Designing an antibody Fv against an integrase SAM-like N-terminal domain-containing protein

Target, from Gammaproteobacteria: MPRSPFLESVRLELRTKRYSIRTEKSYLFWIKSYILFNDKKHPEQMGNQEVERFLNHLAVNKQVSSATQNQALCALIFYIAM

Starting Fv, numbered sequentially along each chain: VH: EVQLVESGGGLVKPGGSLKLSCTASGFTFSSYGMSWVRQTPEKRLEWVAFINIDGSEKYYPDTVKGRFTISRDNAENTLYLQMSSLKSEDTAIYYCARVRHDLLNYWGLGTTLTVSS VL: DIQMTQSPSSLSASLGGRVTITCKASQDIGLGLAWYQHKPGKGPRLLIHYTKFPFPGIPSRFSGSGSGRDYSFSISNLEPEDVATYYCLQYNSGNSFGAGTKLELK

Here is the predicted structure of the unmutated complex.
């Protein structure tokens, strides 16, 4: 399957900013998960409501720890600030 | 670096019309929604228009709806605000701003509109 | 429409000091709150987004916190360059700005 142009641009930005390989893998995982969760919207059309719904989904449906949810939030904030 | 430069402000009499422009550089313009925000003489910030990436969706507050039209030319990296039926309360500094995830993350320097007889 | 009540409208503080500005939303806005610095002749500068995260390039002396309807913004180690008007913005549903807080140095 071809790579997402949006995920490839994120990978390049992380490498340009010299993030560790461990952080790169974690951020790409969370950003990909966020995009797939909202699979009916183009990433540039997503907003704060999509962030809130995804974080709530992690807490309520996936029952992740607060530390894991914060990990996801940090990845999304990096992506959004790009 | 992201740069947004507004132009087209000036002095207009009530009932008049004016078109503002905002030229973008340092980013892929067609990948971002854009907004116009104005600062009144009382220093309040007021959102006045939003346009999505391809111009298929445009939104306005009731205070300007029907009088202002936002548009964009993605080939020229330019955002526009066509204003008509101008009133004294439209006097403000007008800023264009880049939108990402509903947030206004970079703003221009502003262009001043004065509506006065 | 979500209304933002920003306090105080103005304040005066000493160099090296600390100030705190608050915004209260008319309904729950979750993470969707930002803080801006505005100086005459310049565009607003985004300082804090998603309630507490500094925008890239913003010094750590600027901080934000809050949840639900109640949000705070602080500047520590005040510098002369911090003389400005500060605004909150909610972007959870549409865009609504606080009325602004003018910061002056004593």
């Amino acid at each position: 399957m071809p790579r997402s142009p949006f995920l490839e641009s994120v990978r390049l930005e992380l490498r340009t900013k010299r993030y560790s390989i461990r952080t790169e893998k974690s951020y790409l995982f969370w950003i990909k998960s966020y995009i797939l969760f909202n699979d009916k919207k183009h990433p540039e059309q997503m907003g704060n409501q999509e962030v809130e719904r995804f974080l709530n989904h992690l807490a309520v449906n996936k029952q992740v720890s607060s530390a894991t949810q914060n990990q996801a939030l940090c990845a999304l904030i990096f992506y959004i600030a790009m | 670096e992201v740069q947004l430069v507004e132009s087209g402000g000036g002095l207009v009499k009530p009932g008049g019309s004016l078109k503002l422009s905002c030229t973008a550089s340092g980013f892929t313009f067609s990948s971002y929604g854009m907004s116009w925000v104005r600062q009144t003489p009382e220093k309040r910030l007021e959102w006045v228009a939003f346009i999505n990436i391809d111009g298929s969706e445009k939104y306005y507050p009731d205070t300007v709806k029907g009088r202002f039209t936002i548009s964009r030319d993605n080939a020229e990296n330019t955002l526009y605000l066509q204003m008509s039926s101008l009133k004294s309360e439209d006097t403000a500094i007008y800023y264009c701003a880049r939108v990402r995830h509903d947030l206004l993350n970079y703003w221009g320097l502003g262009t001043t509109l004065t509506v006065s007889s | 429409d979500i209304q933002m009540t920003q306090s105080p409208s103005s304040l005066s503080a000493s160099l090296g000091g600390r100030v705190t500005i608050t915004c209260k939303a008319s309904q729950d806005i979750g993470l969707g709150l930002a803080w801006y610095q505005h100086k005459p002749g310049k565009g607003p500068r985004l300082l804090i987004h998603y309630t507490k995260f500094p925008f890239p390039g913003i010094p750590s002396r600027f901080s934000g916190s809050g949840s639900g309807r109640d949000y705070s913004f602080s500047i520590s180690n005040l510098e002369p360059e911090d003389v400005a008007t500060y605004y909150c913005l909610q972007y959870n549903s549409g865009n609504s700005f606080g009325a602004g807080t003018k910061l002056e140095l004593k």

Every structure here, and every gain, loss or tie, is a computational estimate rather than a measurement.

1. The first edit is VL Asn92→Lys in CDR-L3, where the asparagine hydrogen-bonds to target Asn48 and Gln49. The mutant ranks higher than the starting design, and the edit is kept. Lysine gives up those bonds for a salt bridge with target Glu52, so a longer, positive side chain plausibly suits this acidic spot.

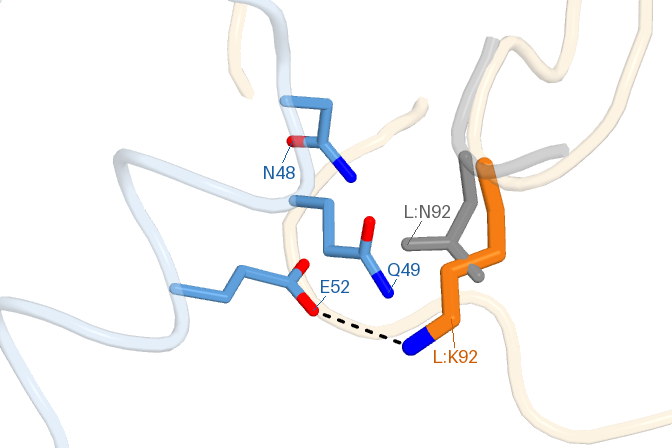
VL Asn92→Lys near target Asn48, Gln49 and Glu52, with the old side chain gray, the new one orange and target residues blue. These views use one predicted model apiece and draw its polar contacts as dashes; the discussion ignores those that don't recur across predictions.

2. Next come VH His101→Thr, VL Leu31→Lys and VL Tyr50→Asn together. The histidine hydrogen-bonds to target Tyr34 and lies against Met46, Gly47 and Ile80. The leucine touches target Leu73 and bonds to Glu52 through its own backbone, while the tyrosine covers target Val51, Ile77 and Ile80. This mutant is predicted to bind far worse than the best design so far and has no reliable pose. Losing two rings from a largely hydrophobic surface may be responsible, but no single edit can be blamed.

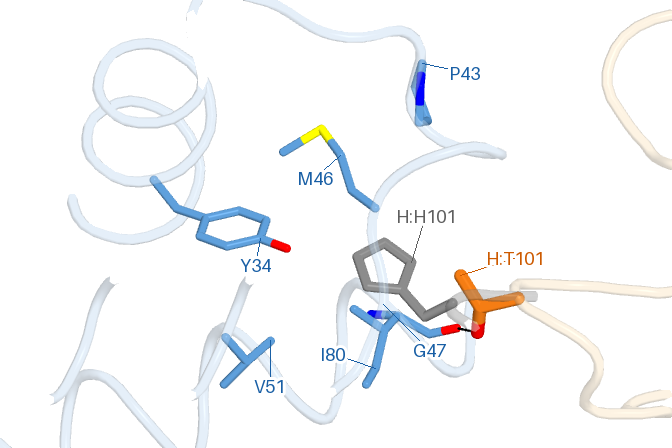
VH His101→Thr with target Tyr34, Met46, Gly47 and Ile80.

3. VH Arg100→Tyr replaces a CDR-H3 residue that rests on target Ile80 and hydrogen-bonds to the backbone of Tyr79 and Ile80. Predicted affinity is lower, so arginine stays. The tyrosine contacts target Glu44 and Ile80 and bonds to Tyr79, but its lone hydroxyl is probably a poor substitute for a guanidinium group that can serve neighboring backbone carbonyls.

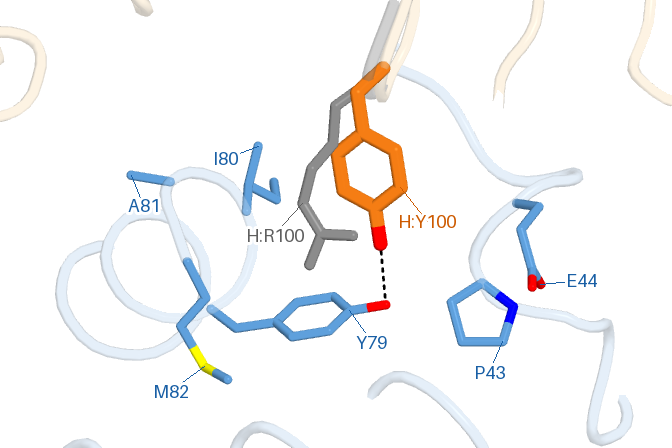
VH Arg100→Tyr with target Glu44, Tyr79 and Ile80.

4. VH Arg98→Lys alters the base of CDR-H3, where the arginine has no lasting target contact. The edit is computed to be neutral and is not adopted. Lysine makes no lasting contact either, and it preserves the charge.

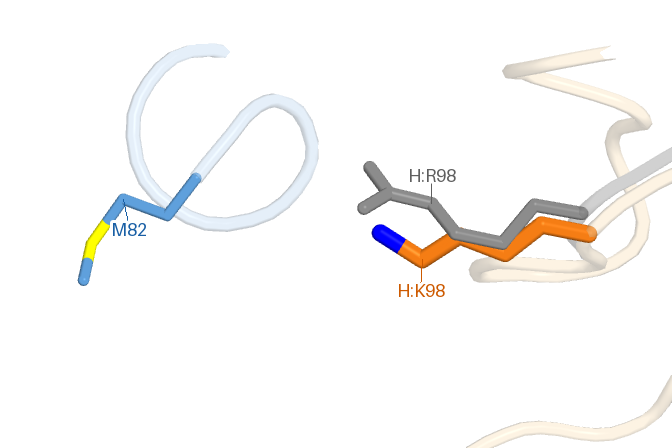
VH Arg98→Lys near target Met82.

5. VH His101→Leu, on its own, removes the imidazole that bonds to target Tyr34 and sits against Met46, Gly47 and Ile80. The mutant underperforms the best design so far by a wide margin in silico and is dropped. It cannot be placed on the target with confidence. Leucine has similar bulk but is neither flat nor able to hydrogen-bond through its side chain, suggesting that this site needs more than hydrophobic filling.

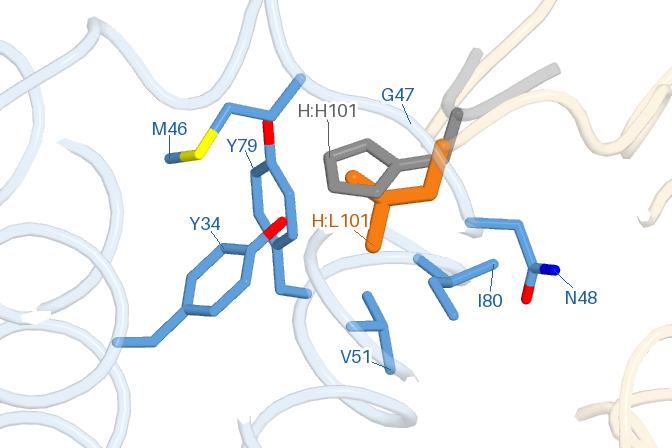
VH His101→Leu with target Tyr34, Met46, Gly47 and Ile80.

6. VL Lys92→Ser takes away the side chain that forms the salt bridge with target Glu52. The ranking is essentially unchanged, and lysine is retained. Serine only grazes target Asn48, so the bridge appears dispensable. The earlier gain may owe as much to removing asparagine as to adding charge.

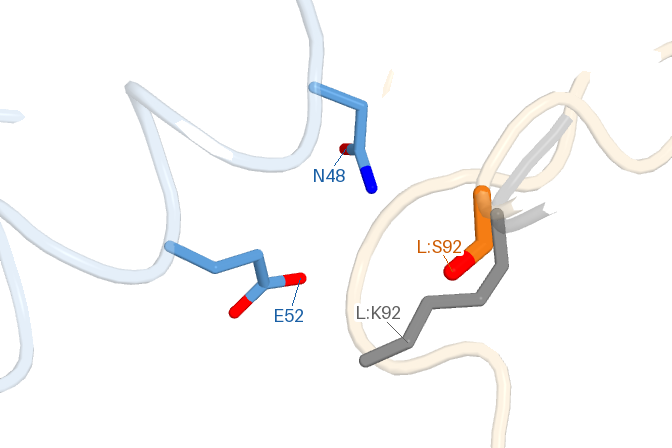
VL Lys92→Ser with target Asn48 and Glu52.

7. VL Leu31→Ser shrinks a CDR-L1 residue that touches target Leu73 and makes a backbone hydrogen bond to Glu52. Predicted affinity holds level, so leucine stays. Serine merely brushes target Glu52, the VL Lys92 salt bridge goes, and VL Tyr50 leaves target Ile80. Meanwhile VH Tyr32 and VH Arg98 gain bonds to the backbone of target Met82, which may offset the losses.

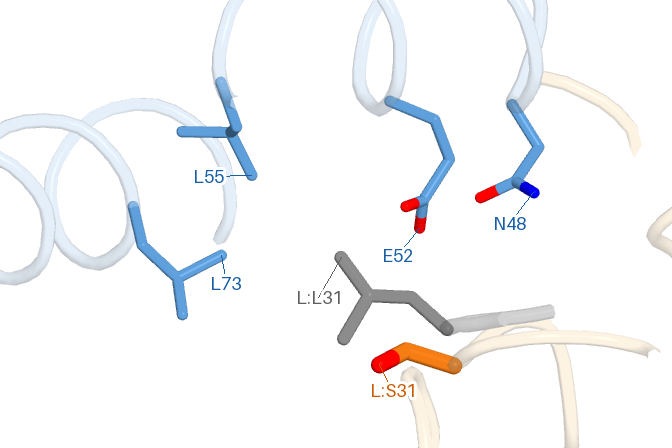
VL Leu31→Ser with target Asn48, Glu52, Leu55 and Leu73.

8. VL Ile29→Asn changes a CDR-L1 residue with only a glancing contact to target Glu52. The edit is computed to be favorable, and this mutant becomes the best design so far. Asparagine is just as marginal at the interface, so the contacts do not explain the gain.

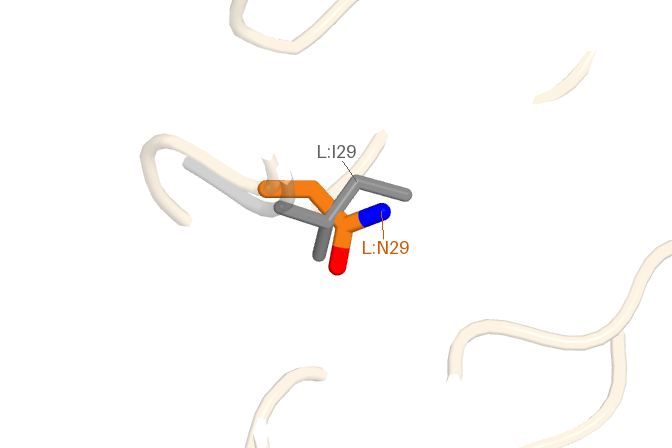
VL Ile29→Asn, with no target residue close enough to draw.

9. This mutant combines VH Ser31→Ala, VH Arg100→Glu and VL Tyr50→Met. The serine skims target Glu44, the arginine bonds to the backbone of target Tyr79 and Ile80, and the tyrosine covers target Val51, Ile77 and Ile80. It ranks far lower, with no dependable pose, and is discarded. Glutamate cannot donate hydrogen bonds to carbonyls and methionine lacks a broad ring face, so either could contribute.

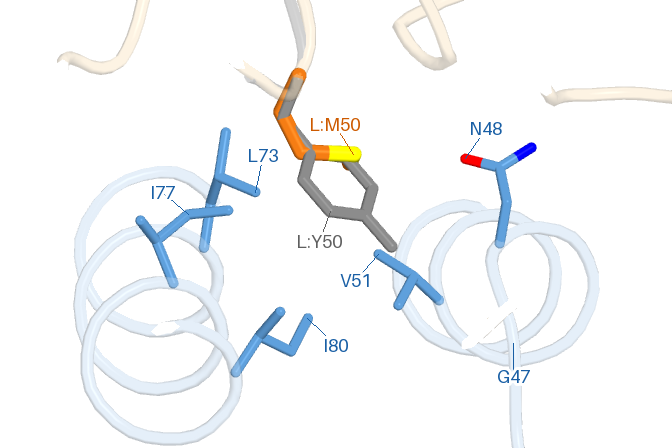
VL Tyr50→Met, laid onto the earlier design's pose, with target Val51, Leu73, Ile77 and Ile80.

10. VH Asp102→Ala trims a CDR-H3 residue that lies against target Gly47 and hydrogen-bonds to the backbone of Asn48. Predicted affinity is much lower, and aspartate stays. Alanine holds no steady contact, and VH Arg100 loses its bond to target Ile80, although VL Tyr50 gains one to Asn48. Target Asn48 lies at the start of a helix, where exposed backbone NH groups welcome a carboxylate, so the aspartate probably acts as a cap.

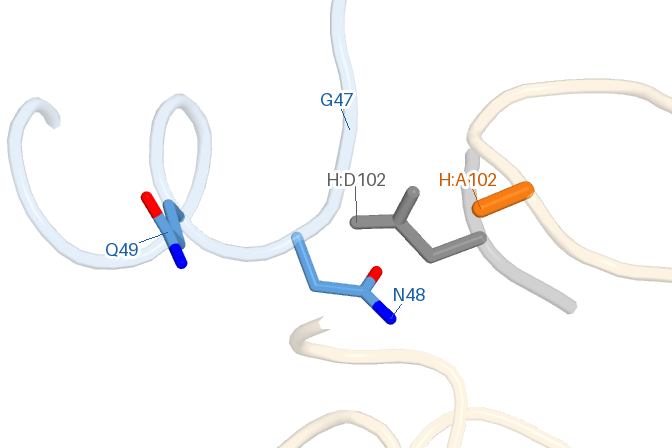
VH Asp102→Ala with target Gly47, Asn48 and Gln49.

11. VH Tyr32→Trp enlarges a CDR-H1 residue that has no consistent target contact. The mutant is predicted to bind worse and is set aside. Tryptophan just reaches target Met82, while VH Arg100 trades its backbone bond to target Ile80 for one to Met82. The larger ring may be nudging CDR-H3.

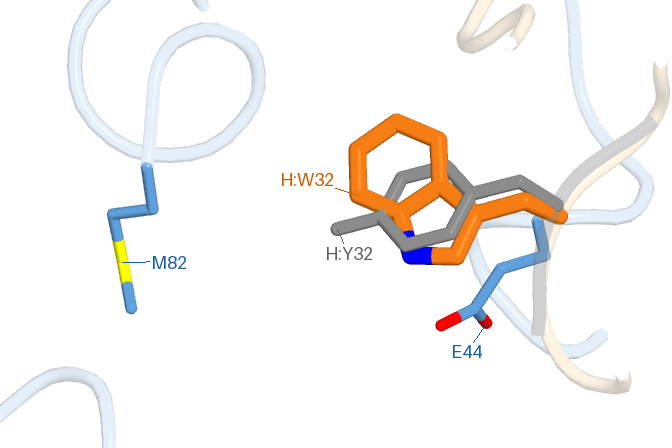
VH Tyr32→Trp with target Glu44 and Met82.

12. VL Gly30→His and VL Leu31→Ile are made together. The glycine grazes target Glu52, which the leucine both leans on and bonds to through its backbone. The pair is computed to be strongly unfavorable and is not kept. Histidine now lies against target Glu52, and isoleucine shifts to Val51 without the backbone bond. Replacing a flexible glycine and adding a beta-branched neighbor could strain the loop, though the two effects are not separated.

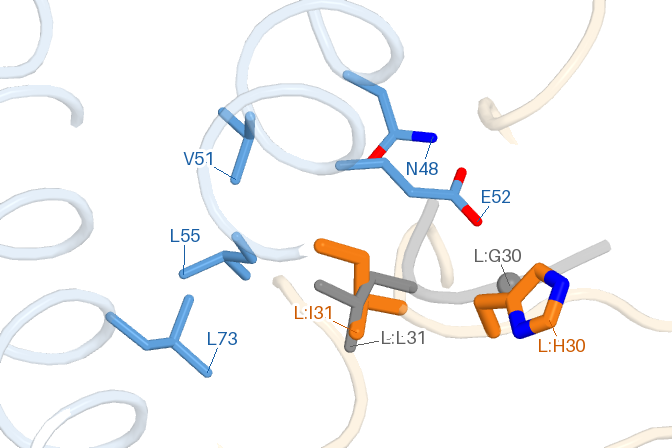
VL Leu31→Ile and VL Gly30→His with target Val51, Glu52 and Leu73.

13. The edits here are VH Ile53→Leu, VL Tyr50→Phe and VL Pro56→Ile. The isoleucine currently has no stable contact, the tyrosine covers target Val51, Ile77 and Ile80, and the proline meets target Ala81. The mutant underperforms in silico, so none is carried forward. Both VL replacements keep their partners and the VH leucine adds target Glu44, leaving the drop unexplained by contacts. Losing the tyrosine hydroxyl or proline's rigidity might matter.

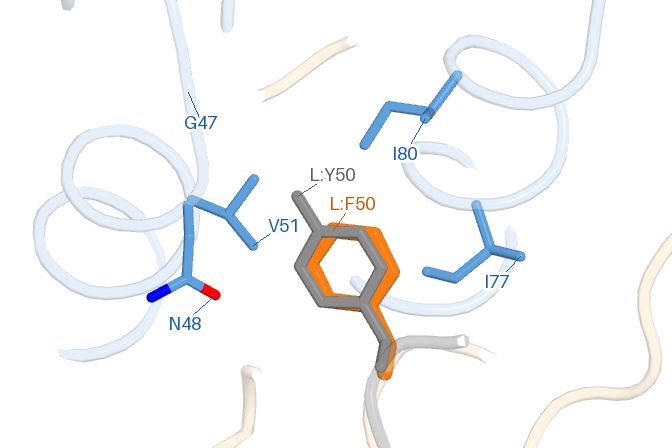
VL Tyr50→Phe with target Asn48, Val51, Ile77 and Ile80.

14. VL Gly30→Tyr, at the glycine skimming target Glu52, is paired with VL Phe53→Tyr, whose ring rests on target Leu73 and Ile77. This mutant ranks lower and is dropped. VL Tyr53 keeps that packing and adds a hydrogen bond to target Asn70, while VL Tyr30 finds no steady partner. VL Leu31 loses its bond to target Glu52, and VL Tyr50 loses Val51. A disturbed CDR-L1 would fit both mutants that replace VL Gly30, but neither isolates it.

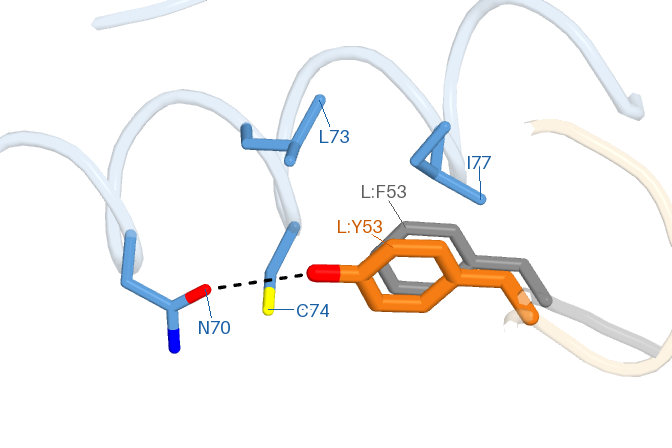
VL Phe53→Tyr with target Asn70, Leu73, Cys74 and Ile77.

15. VL Gly32→Ala and VL Gly94→Leu replace a CDR-L1 glycine that brushes target Asn48 and Glu52 and a CDR-L3 glycine with no regular contact. The mutant outperforms the best design so far in silico, and both edits are kept. Alanine only grazes target Asn48, and leucine has no steady partner. Elsewhere, VH Ser31 bonds to target Glu44, VH Tyr32 bonds to the Met82 backbone and VH Ile53 meets Gln45, while VL Leu31 releases target Glu52 and VH Arg100 loses its Ile80 bond. The benefit seems indirect, perhaps from stiffer loops reseating the Fv.

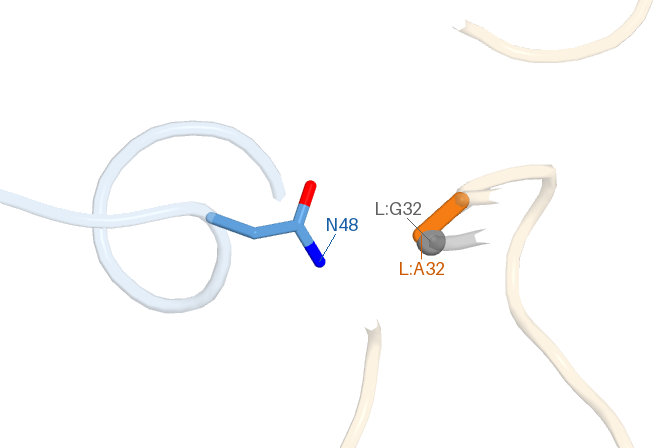
VL Gly32→Ala beside target Asn48.

16. VH Leu103→Ile and VH Leu104→Met in CDR-H3 come with the reversion VL Asn29→Ile. Of the old residues, only VH Leu103 reaches the target, lightly, at Ile80. Predicted affinity is higher, and all three are carried forward. The new residues make faint contacts at most, but VH Arg100 regains its backbone bond to target Ile80, VL Leu31 meets Leu73 and VL Tyr50 bonds to Asn48. Some VH bonds to target Tyr79 and Met82 are lost. Subtle loop repacking is a plausible cause, and VL Asn29 is evidently not essential.

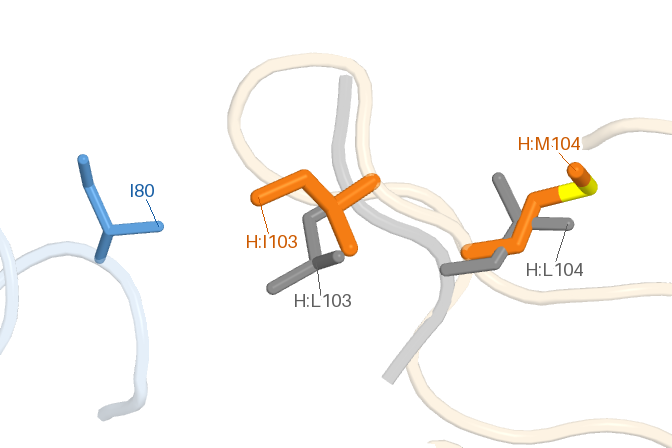
VH Leu103→Ile and VH Leu104→Met near target Ile80.

17. VL Leu31→Ile is now made alone, where the leucine rests on target Leu73. The mutant is predicted to bind worse, so leucine stays. Isoleucine only skims target Asn48, Val51, Leu55 and Leu73, and new contacts from VL His49 to target Ile77 and VL Phe53 to Cys74 do not compensate. Since serine is tolerated here in an earlier background, beta-branching is a likelier problem than lost packing.

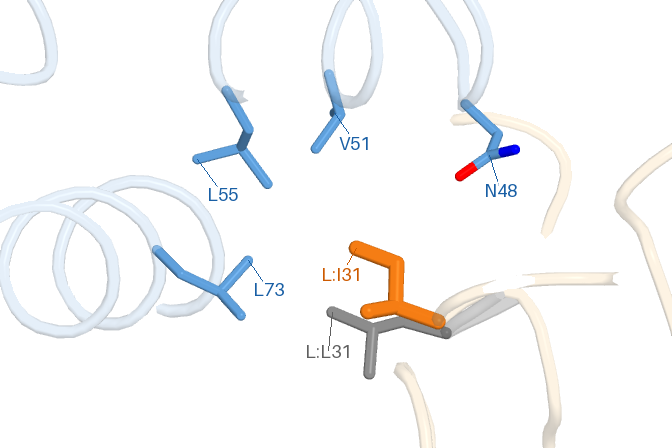
VL Leu31→Ile with target Asn48, Val51, Leu55 and Leu73.

The best design overall is mutant 16, which ranks far higher than the start and has a confidently predicted interface. Its net edits are VH Leu103→Ile, VH Leu104→Met, VL Gly32→Ala, VL Asn92→Lys and VL Gly94→Leu.

Final sequence: VH: EVQLVESGGGLVKPGGSLKLSCTASGFTFSSYGMSWVRQTPEKRLEWVAFINIDGSEKYYPDTVKGRFTISRDNAENTLYLQMSSLKSEDTAIYYCARVRHDIMNYWGLGTTLTVSS VL: DIQMTQSPSSLSASLGGRVTITCKASQDIGLALAWYQHKPGKGPRLLIHYTKFPFPGIPSRFSGSGSGRDYSFSISNLEPEDVATYYCLQYKSLNSFGAGTKLELK

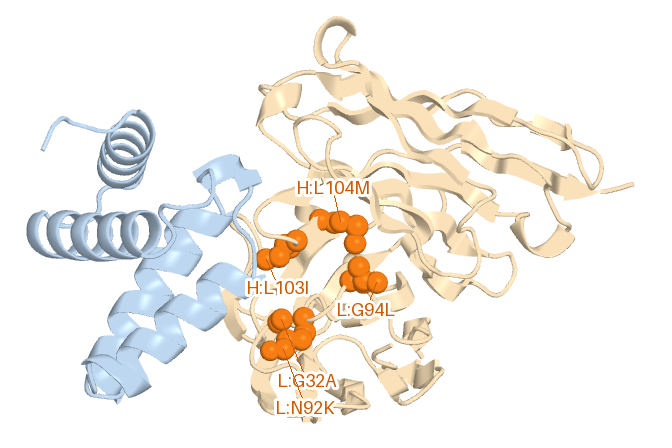
The final complex, with the target pale blue, the binder pale orange and side chains that differ from the start as orange spheres.

Against this target, the predictions favor a polar CDR-H3 core, supported by single edits at each position. VH Arg100 donates hydrogen bonds to the backbone around target Tyr79 to Met82, VH His101 offers a polar ring to target Tyr34, and VH Asp102 accepts a bond from the backbone of target Asn48.

Beside that core, the modelled interface places aromatic rings, VL Tyr50 and VL Phe53, over target Val51, Leu73, Ile77 and Ile80, with VL Phe55 and VL Pro56 against target Ala81. Evidence for these is weaker, since they are changed only in combination or not at all. VL position 92 favors lysine or serine over asparagine, and further gains come with edits that have little direct contact.

The predictions argue against replacing the CDR-H3 core residues, enlarging VH Tyr32 to tryptophan, putting isoleucine at VL position 31 and, less certainly, putting a bulky residue in place of VL Gly30.